Edits to a 72-residue minibinder against N,N'-diacetyllegionaminic acid synthase

The target, a bacterial N,N'-diacetyllegionaminic acid synthase, offers a binder a surface of mixed chemistry. One part is greasy, formed by V27, I31 and P259. Beside it lies a strongly basic cluster, R263, R264, R267, R270 and K274, and the acids E23, D245 and D260 are scattered around both. A binder must cover the nonpolar patch while placing charges of the right sign within a short distance of each other. All structures and outcomes described here were computed, and none was measured.

Target sequence: MVDVKVIAEIGCNHKGDMDIAKELIQVASKICGADVAKFQKRHNRELLTAEEYKTPHPVPENAYGATYGEHREFLEFSVGQHKELQEECRFAGIDYSTSVWDVTSAQEIASLKPNLIKLPSATNQHFVLQEFLCKNYDGEIHVSTGMTTRDEIEKVIAFYEKHGRAKDLVVYACTSGYPVAFEDLCLMEINNLQEKFGDRVKSIGFSGHHLGIAADVAAMALGAAGYERYGKGKFEYIERHFTLDRTWKGTDHAASLEPDGLRRMCRDLRNVAKALEFKKSDLLDVEKVQRDKLKWREEKHGANIRQVS

Starting binder sequence: MTEKEQERERRFLLFLWQIKQQFRKFRRKIIHFAKNGSGSSSDFEKAFFKFLSNLIRIYYNYREEEFDDKFD

A model of the two together, with the target as the first chain:
Amino acid sequence: MVDVKVIAEIGCNHKGDMDIAKELIQVASKICGADVAKFQKRHNRELLTAEEYKTPHPVPENAYGATYGEHREFLEFSVGQHKELQEECRFAGIDYSTSVWDVTSAQEIASLKPNLIKLPSATNQHFVLQEFLCKNYDGEIHVSTGMTTRDEIEKVIAFYEKHGRAKDLVVYACTSGYPVAFEDLCLMEINNLQEKFGDRVKSIGFSGHHLGIAADVAAMALGAAGYERYGKGKFEYIERHFTLDRTWKGTDHAASLEPDGLRRMCRDLRNVAKALEFKKSDLLDVEKVQRDKLKWREEKHGANIRQVS
Amino acid sequence: MTEKEQERERRFLLFLWQIKQQFRKFRRKIIHFAKNGSGSSSDFEKAFFKFLSNLIRIYYNYREEEFDDKFD
């Protein structure tokens, strides 16, 4: 039976507020039935030049500060606050994770010993960062491939192989956009990752930035079929952005699922996963009753045709 | 607890959470009127009837899904 884990990517949808972040965790777990609540961690001075830091936010209606740097700082939680979020996840019964953008953030988050750490699409060519994780972090390492060429994907996987960590690597099919139109979603790329890389990595995932939840069920079905067809590349993770209110200010809210949407997605994935099976016998028990009752048999029903006609 | 019972519980918790959000939104609206002075009693009535309308819609959505699950 296919068994996909759902990551509720909270990201920065907490609006810089720990009470909101904790509510997002509780709702993702208790109401939605997600498996992982994931945040992001940055040291903005490592990511931004001094000029970039002082530049106005490119989308002012989404800004939490006068400059892009101030906007980023407002949304950042400290490593101590991330430890609180990890404890809230444990209390709520959901796994904690974080995407890390730089080496300092990776050091801090790895010290919390989460079960998985993710590299966002933006930093998947940051090999100093990935070397740190390969050498100093024992859990699963997840990598999204949005805005990433095939040669760049190969380079990432070869890097993890070089460090003996590719069997801990989960690679996600991803189109970067917020939101992504259905014609750009390209779900069939899940099968390409399975075919090309499925025997070199731990598993395959899908990180969706589309609207609605139908495509996620299709992604699971494609991943299950691809795994059966190729004999490799188990499909294990679906990640969707999550917010309490899609109308809130912020880059990701409009592309995020609200609690009912995430709950329905998790429910639909669980139900459809049960259906992604071959028959365990030539006739199922449920069919045998109907077969005995209704199935046409020439030796018994052929005479009836002569009587009726 | 079965998966079906877990999903019923999640649906009920969602209903309670949605009700809570409507009270939070209405409370914020009332504080806004108090802070800035009410423009008119019709502004309050409009906010109150919107709040009630949303509660009724949340309840009917919950009941509709509850009914469907019982006949699966």

The starting binder, the first incumbent, met this surface mainly with helix 1. Its L13, L14 and W17 covered the nonpolar patch, with W17 also hydrogen-bonded to target E23. Its E3 and E7 formed salt bridges with the basic cluster, as did E65 on helix 2, and its R24 paired with target E23.

With R10L/R11L/L13I/K25A, all on helix 1, the binder was predicted to bind the target far less tightly, and the incumbent stayed. R10 had packed on target I31, G33 and R263 despite lying near the like-charged R270; R11 had packed on R263 and L13 on I31, while K25 had only grazed D245. The variant had no reliable modelled pose, so its contacts cannot explain the drop.

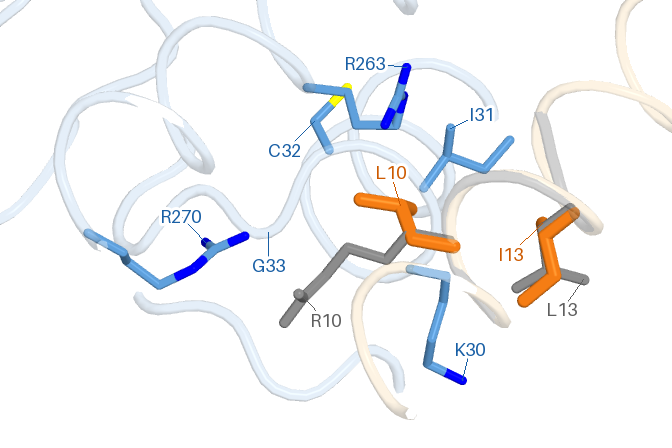
R10L and L13I on the binder, with the old side chains in gray, the new ones in orange and target residues K30, I31, C32, G33, R263 and R270 in blue. Each close-up shows one of several predicted models, with close polar atoms joined by dashes; some don't hold up in repeat predictions, and the text doesn't count them.

In our computational screen, E7M/R10M/L14F/Q21M was predicted to weaken binding, and the incumbent was kept. On helix 1, E7 had bridged target R263 and R270; M7 kept only its packing on R267. M10 still touched I31 but not G33 or R263, F14 held all of L14's contacts, and position 21 stayed marginal. The loss of a negative charge facing the arginines probably contributed.

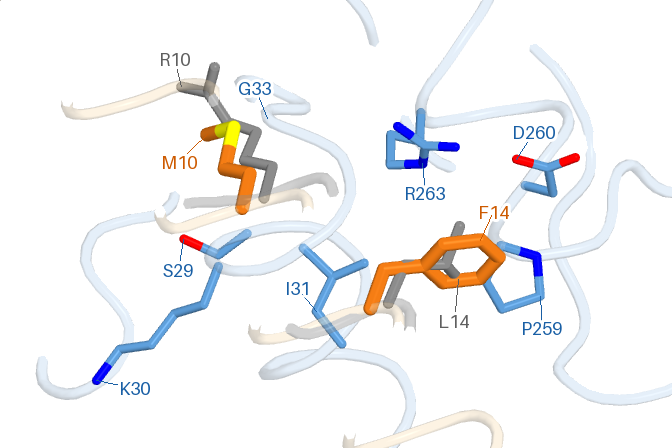
R10M and L14F on the binder, near target residues S29, K30, I31, G33, P259, D260 and R263.

The E3D/R10Q/L13Q/R24T variant was predicted to bind the target worse than the incumbent, which remained in place. D3 kept the salt bridge to target K274, and Q10 still packed on I31 and R263. Q13, however, had only slight contact with I31, and T24 lost R24's salt bridge with E23. A polar side chain against isoleucine and a missing charge pair are both plausible causes, and the round cannot separate them.

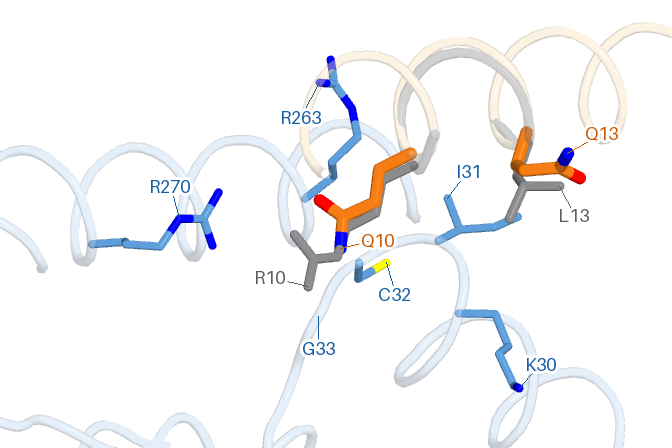
R10Q and L13Q on the binder, near target residues K30, I31, C32, G33, R263 and R270.

E7Y/R11E/L13T/Q21K was predicted to be strongly unfavorable for binding, so the incumbent was unchanged. The edits replaced the acid that bridged target R263 and R270, reversed the charge of the residue packed on R263, shortened the leucine on I31 and put a lysine near E23. No trustworthy pose came with the prediction, so the cause stays open.

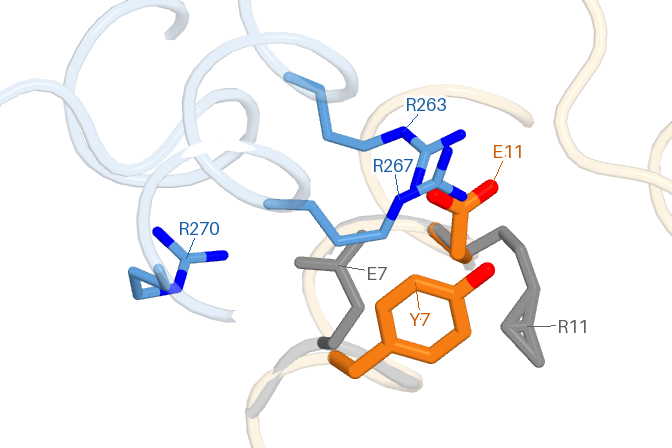
E7Y and R11E on the binder, near target residues R263, R267 and R270.

With E7L/R11Y/L14E, the binder was predicted to bind the target much less tightly, and the incumbent stood. L14 had lain against target I31, P259, D260 and R263, at the center of the nonpolar contact. Again the modelled pose was too uncertain to read contacts from, though a charged glutamate would be expected to suit I31 and P259 poorly.

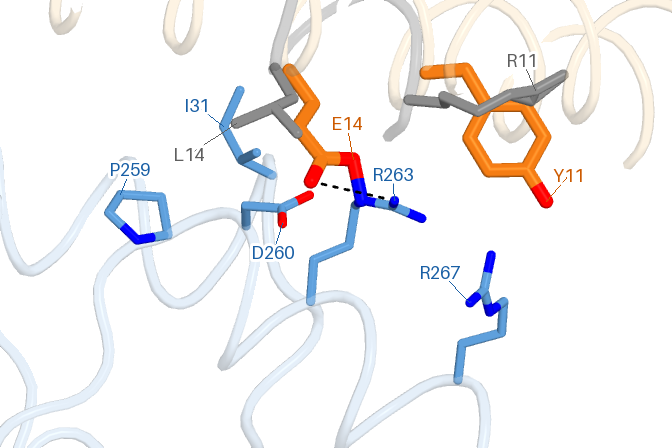
L14E and R11Y on the binder, near target residues I31, P259, D260, R263 and R267.

In our computational screen, E7L/L14M/K25M/E65H was predicted to weaken binding greatly, and the incumbent was retained. M14 kept every contact of L14. L7 gave up the salt bridges to target R263 and R270, and H65 on helix 2 lost those to R263, R264 and R267. A new bridge from binder D68 to R267 replaced only part of this. The likeliest reason is the loss of two acids facing the basic cluster.

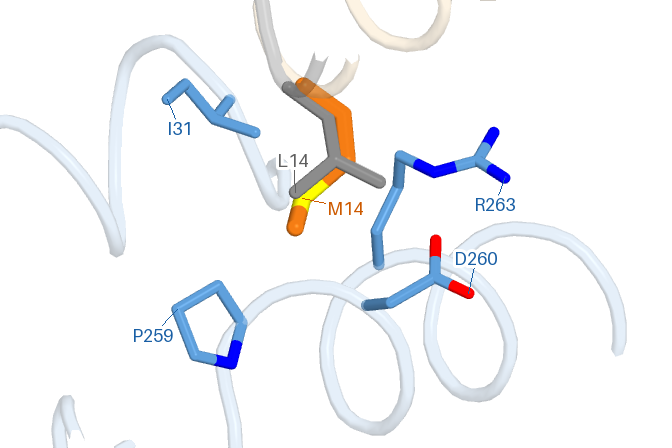
L14M on the binder, near target residues I31, P259, D260 and R263.

The Q21H/K25R/N61D variant was predicted to bind the target better, and it became the new incumbent, carrying all three edits forward. On helix 1, Q21 had barely reached target E23, whereas H21 hydrogen-bonded to D245 and packed on D245 and W248. R25 formed a salt bridge with D245, which K25 had only brushed, and the unchanged K20 now paired with E23. D61, on helix 2, had no steady target contact. The firmer hold on D245 probably helped, but H21 and R25 were not tested apart.

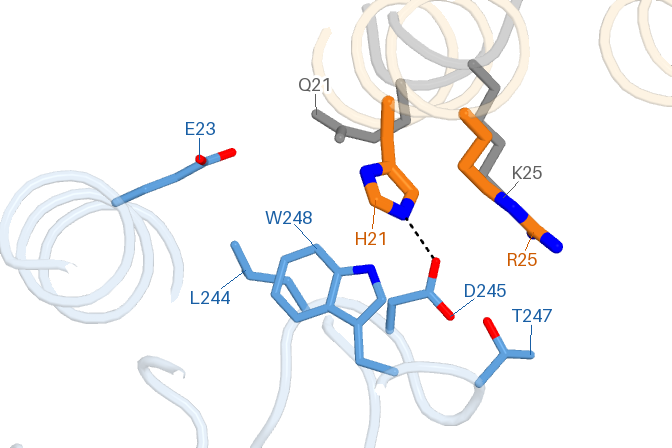
Q21H and K25R on the binder, near target residues E23, L244, D245, T247 and W248.

E7A/R10K/L13I/Q18Y was predicted to be highly unfavorable for binding, and the incumbent was kept. A7 removed the acid that bridged target R263 and R270, K10 preserved the positive charge of R10, I13 was a close relative of L13, and Y18 enlarged a residue that had just touched D260. With no dependable pose, the contacts do not show which change mattered.

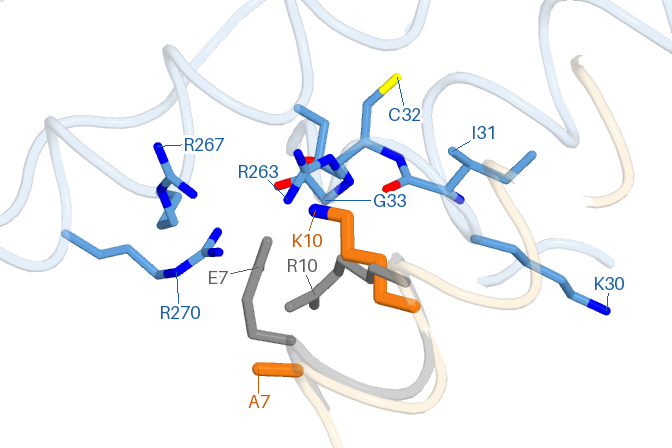
R10K and E7A on the binder, near target residues K30, I31, C32, G33, R263, R267 and R270.

With E7D/F26Y/K70N, the binder was predicted to bind the target about as tightly as before, and the incumbent was not replaced. D7 kept the packing on target R267 and the salt bridge with R270 but lost the one with R263, and R11 no longer packed on R263. Neither position 26 nor position 70 had steady target contact before or after. Keeping the negative charge at position 7 may explain why so little changed.

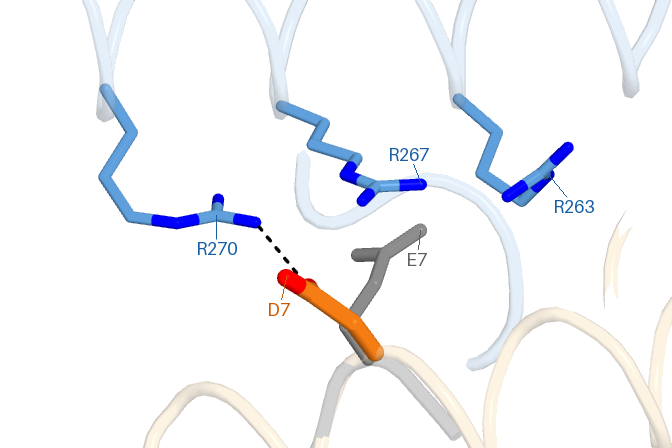
E7D on the binder, near target residues R263, R267 and R270.

In our computational screen, E7Q/R11Y/H21K/E65Y was predicted to weaken binding severely, and the incumbent remained. Q7 still packed on target R267 but had no salt bridges, and Y65 lost steady contact altogether. Y11 still packed on R263. K21 found new partners, a salt bridge with E258 and a hydrogen bond to the backbone of L244, but gave up W248. Neutral side chains where acids had faced arginines are the likeliest problem.

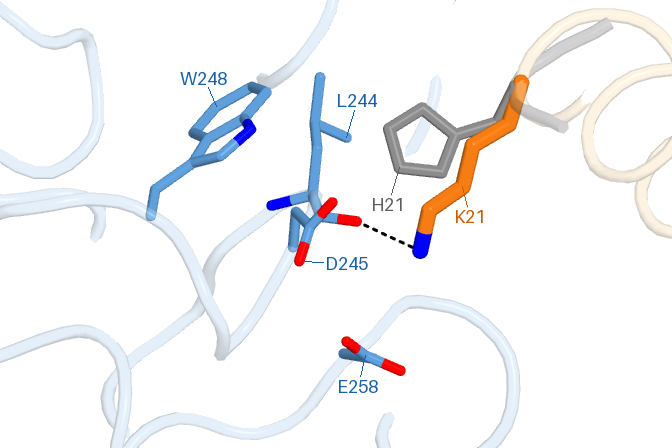
H21K on the binder, near target residues L244, D245, W248 and E258.

The E7Y/R10E/L14A/Q18Y variant was predicted to bind the target far worse, leaving the incumbent as it was. It took the acid from position 7, placed one at position 10, where R10 had packed on target I31 and G33, and cut L14 down to alanine. The model could not settle on a pose, so no single edit can be blamed, though A14 would cover less of I31 and P259.

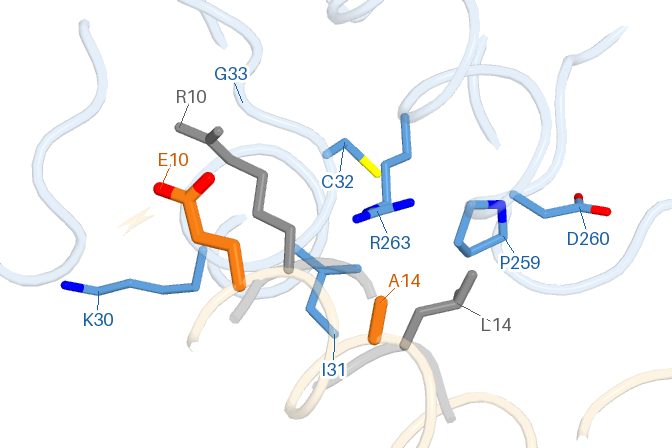
R10E and L14A on the binder, near target residues K30, I31, C32, G33, P259, D260 and R263.

R11Q/L13I/R25E was predicted to be unfavorable for binding, and the incumbent was kept. I13 still packed on target I31, while Q11 had only slight contact with R263. E25 gained a hydrogen bond to W248 but sat near D245, where R25 had made a salt bridge. Replacing attraction with repulsion at D245 is the most probable reason.

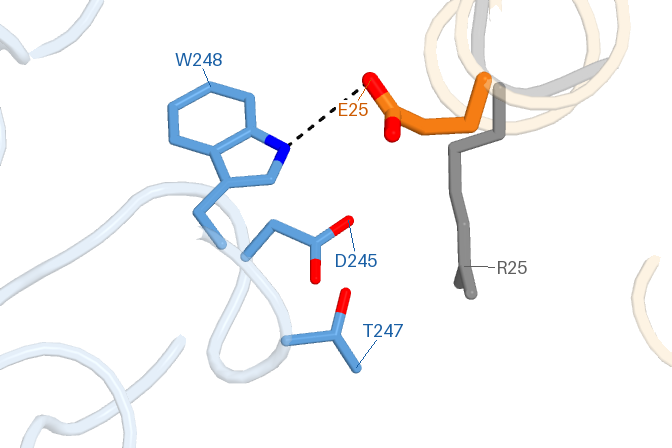
R25E on the binder, near target residues D245, T247 and W248.

With R11Y/L13V/R25L/E65L, the binder was predicted to bind the target much less tightly, and the incumbent held. Two salt-bridging residues became nonpolar: R25, which had paired with target D245, and E65, which had paired with R263 and R267. The pose was unreliable, so the loss of these charge pairs is only a likely contributor.

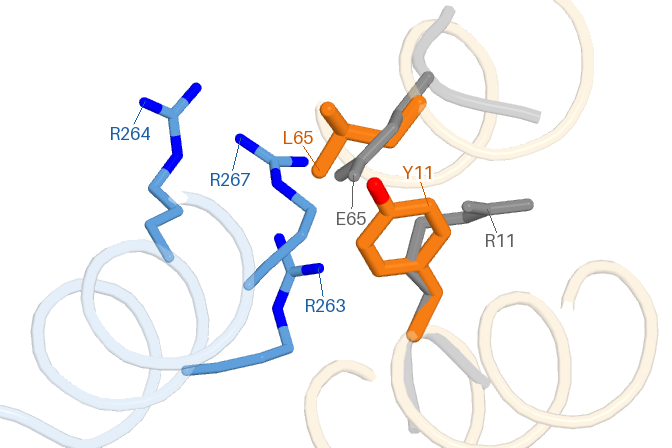
E65L and R11Y on the binder, near target residues R263, R264 and R267.

In our computational screen, E7D/R24M/R25Y was predicted to weaken binding, and the incumbent stayed. D7 again held target R267 and R270. M24 and Y25 had no steady contact, which cost the salt bridges to E23 and D245, and H21 lost its packing on D245 and W248. The missing positive charges near these acids probably account for much of the decline.

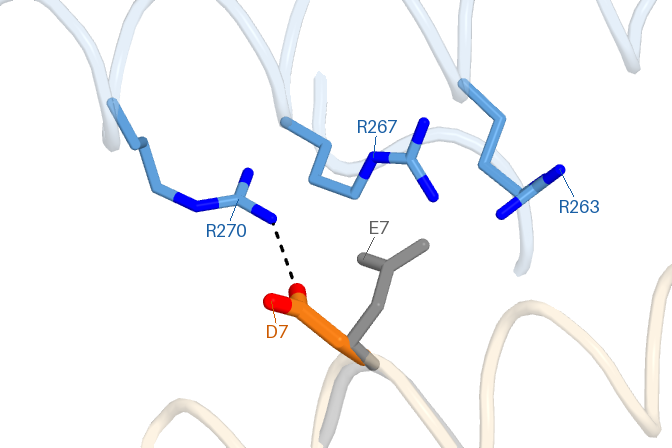
E7D on the binder, near target residues R263, R267 and R270.

The E3D/E7D/R11L/F71K variant was predicted to bind the target better, and it became the incumbent with all four edits. D3 bridged target R270 as well as K274, where E3 had bridged K274 alone. D7 kept R267 and R270 but not the bridge to R263, L11 only grazed R263, and K71 had no steady contact. The added salt bridge at position 3 may have helped, but the edits were not separated.

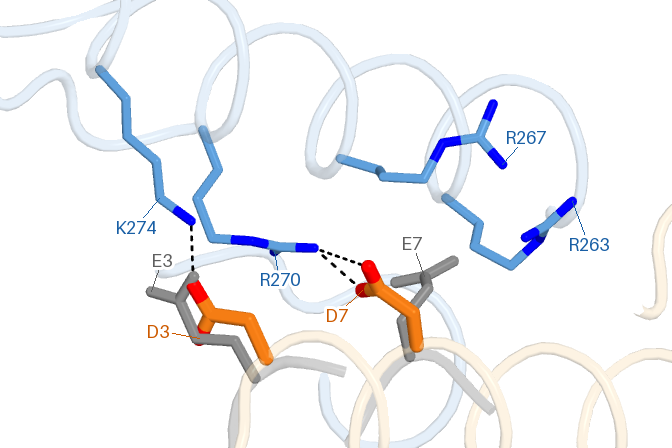
E7D and E3D on the binder, near target residues R263, R267, R270 and K274.

D3E/L11Y/L14T/R25K was predicted to be severely unfavorable for binding, and the incumbent was kept. E3 still bridged target R270 and K274, K25 still bridged D245, and Y11 packed on R263. T14, however, lost I31 and P259, keeping D260 and gaining a hydrogen bond to R263. Since the other edited positions held their contacts, the lost nonpolar cover is the likeliest cause.

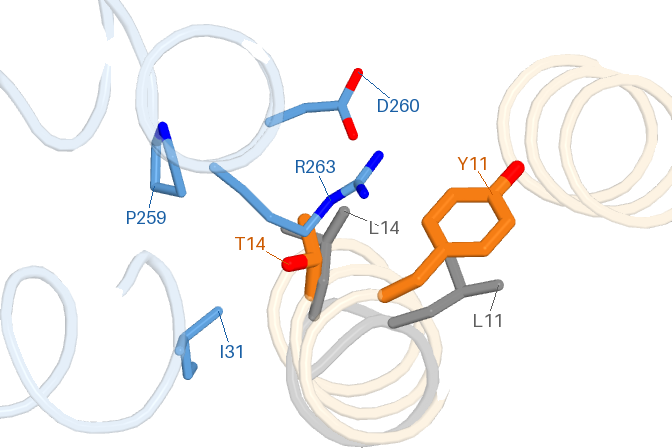
L14T and L11Y on the binder, near target residues I31, P259, D260 and R263.

The overall best design was therefore the starting binder with E3D/E7D/R11L/Q21H/K25R/N61D/F71K, predicted to bind better than the start.

Final binder sequence: MTDKEQDRERLFLLFLWQIKHQFRRFRRKIIHFAKNGSGSSSDFEKAFFKFLSNLIRIYYDYREEEFDDKKD

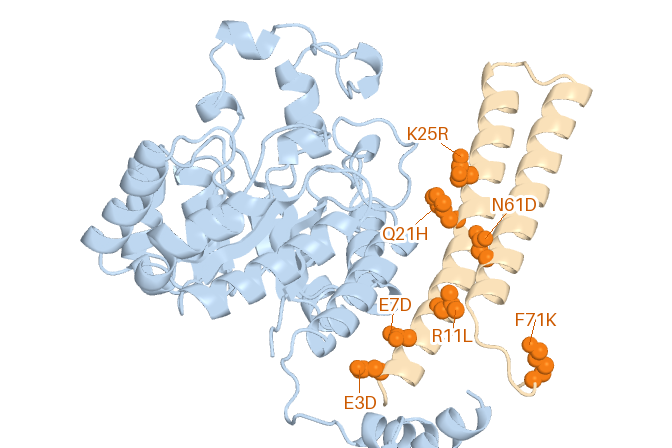
The whole final complex, with the target in pale blue, the binder in pale orange and the side chains that differ from the start as orange spheres.

The predictions favor a binder that matches each part of this surface in kind. Against target I31 and P259, they favor leucine at positions 13 and 14 and the original W17, which was never varied. No replacement at 13 or 14 appeared in an improved design, although each was tested alongside other edits. Facing the basic cluster, positions 3, 7 and 65 want acids: aspartate served at 3 and 7, while every set that removed the acid at 7 or 65 was predicted to do worse. Near target E23 and D245, positive charge is favored at 24 and 25, and histidine at 21 was the only replacement there found in an improved design. Position 10 is best left as arginine on present evidence, despite its closeness to R270. Position 11 is less clear, since leucine appeared in both a failed set and the best design, while tyrosine appeared only in failed ones. The main things to avoid are polar or shortened side chains over the nonpolar patch, loss of the acids facing the arginines, and negative charge beside D245.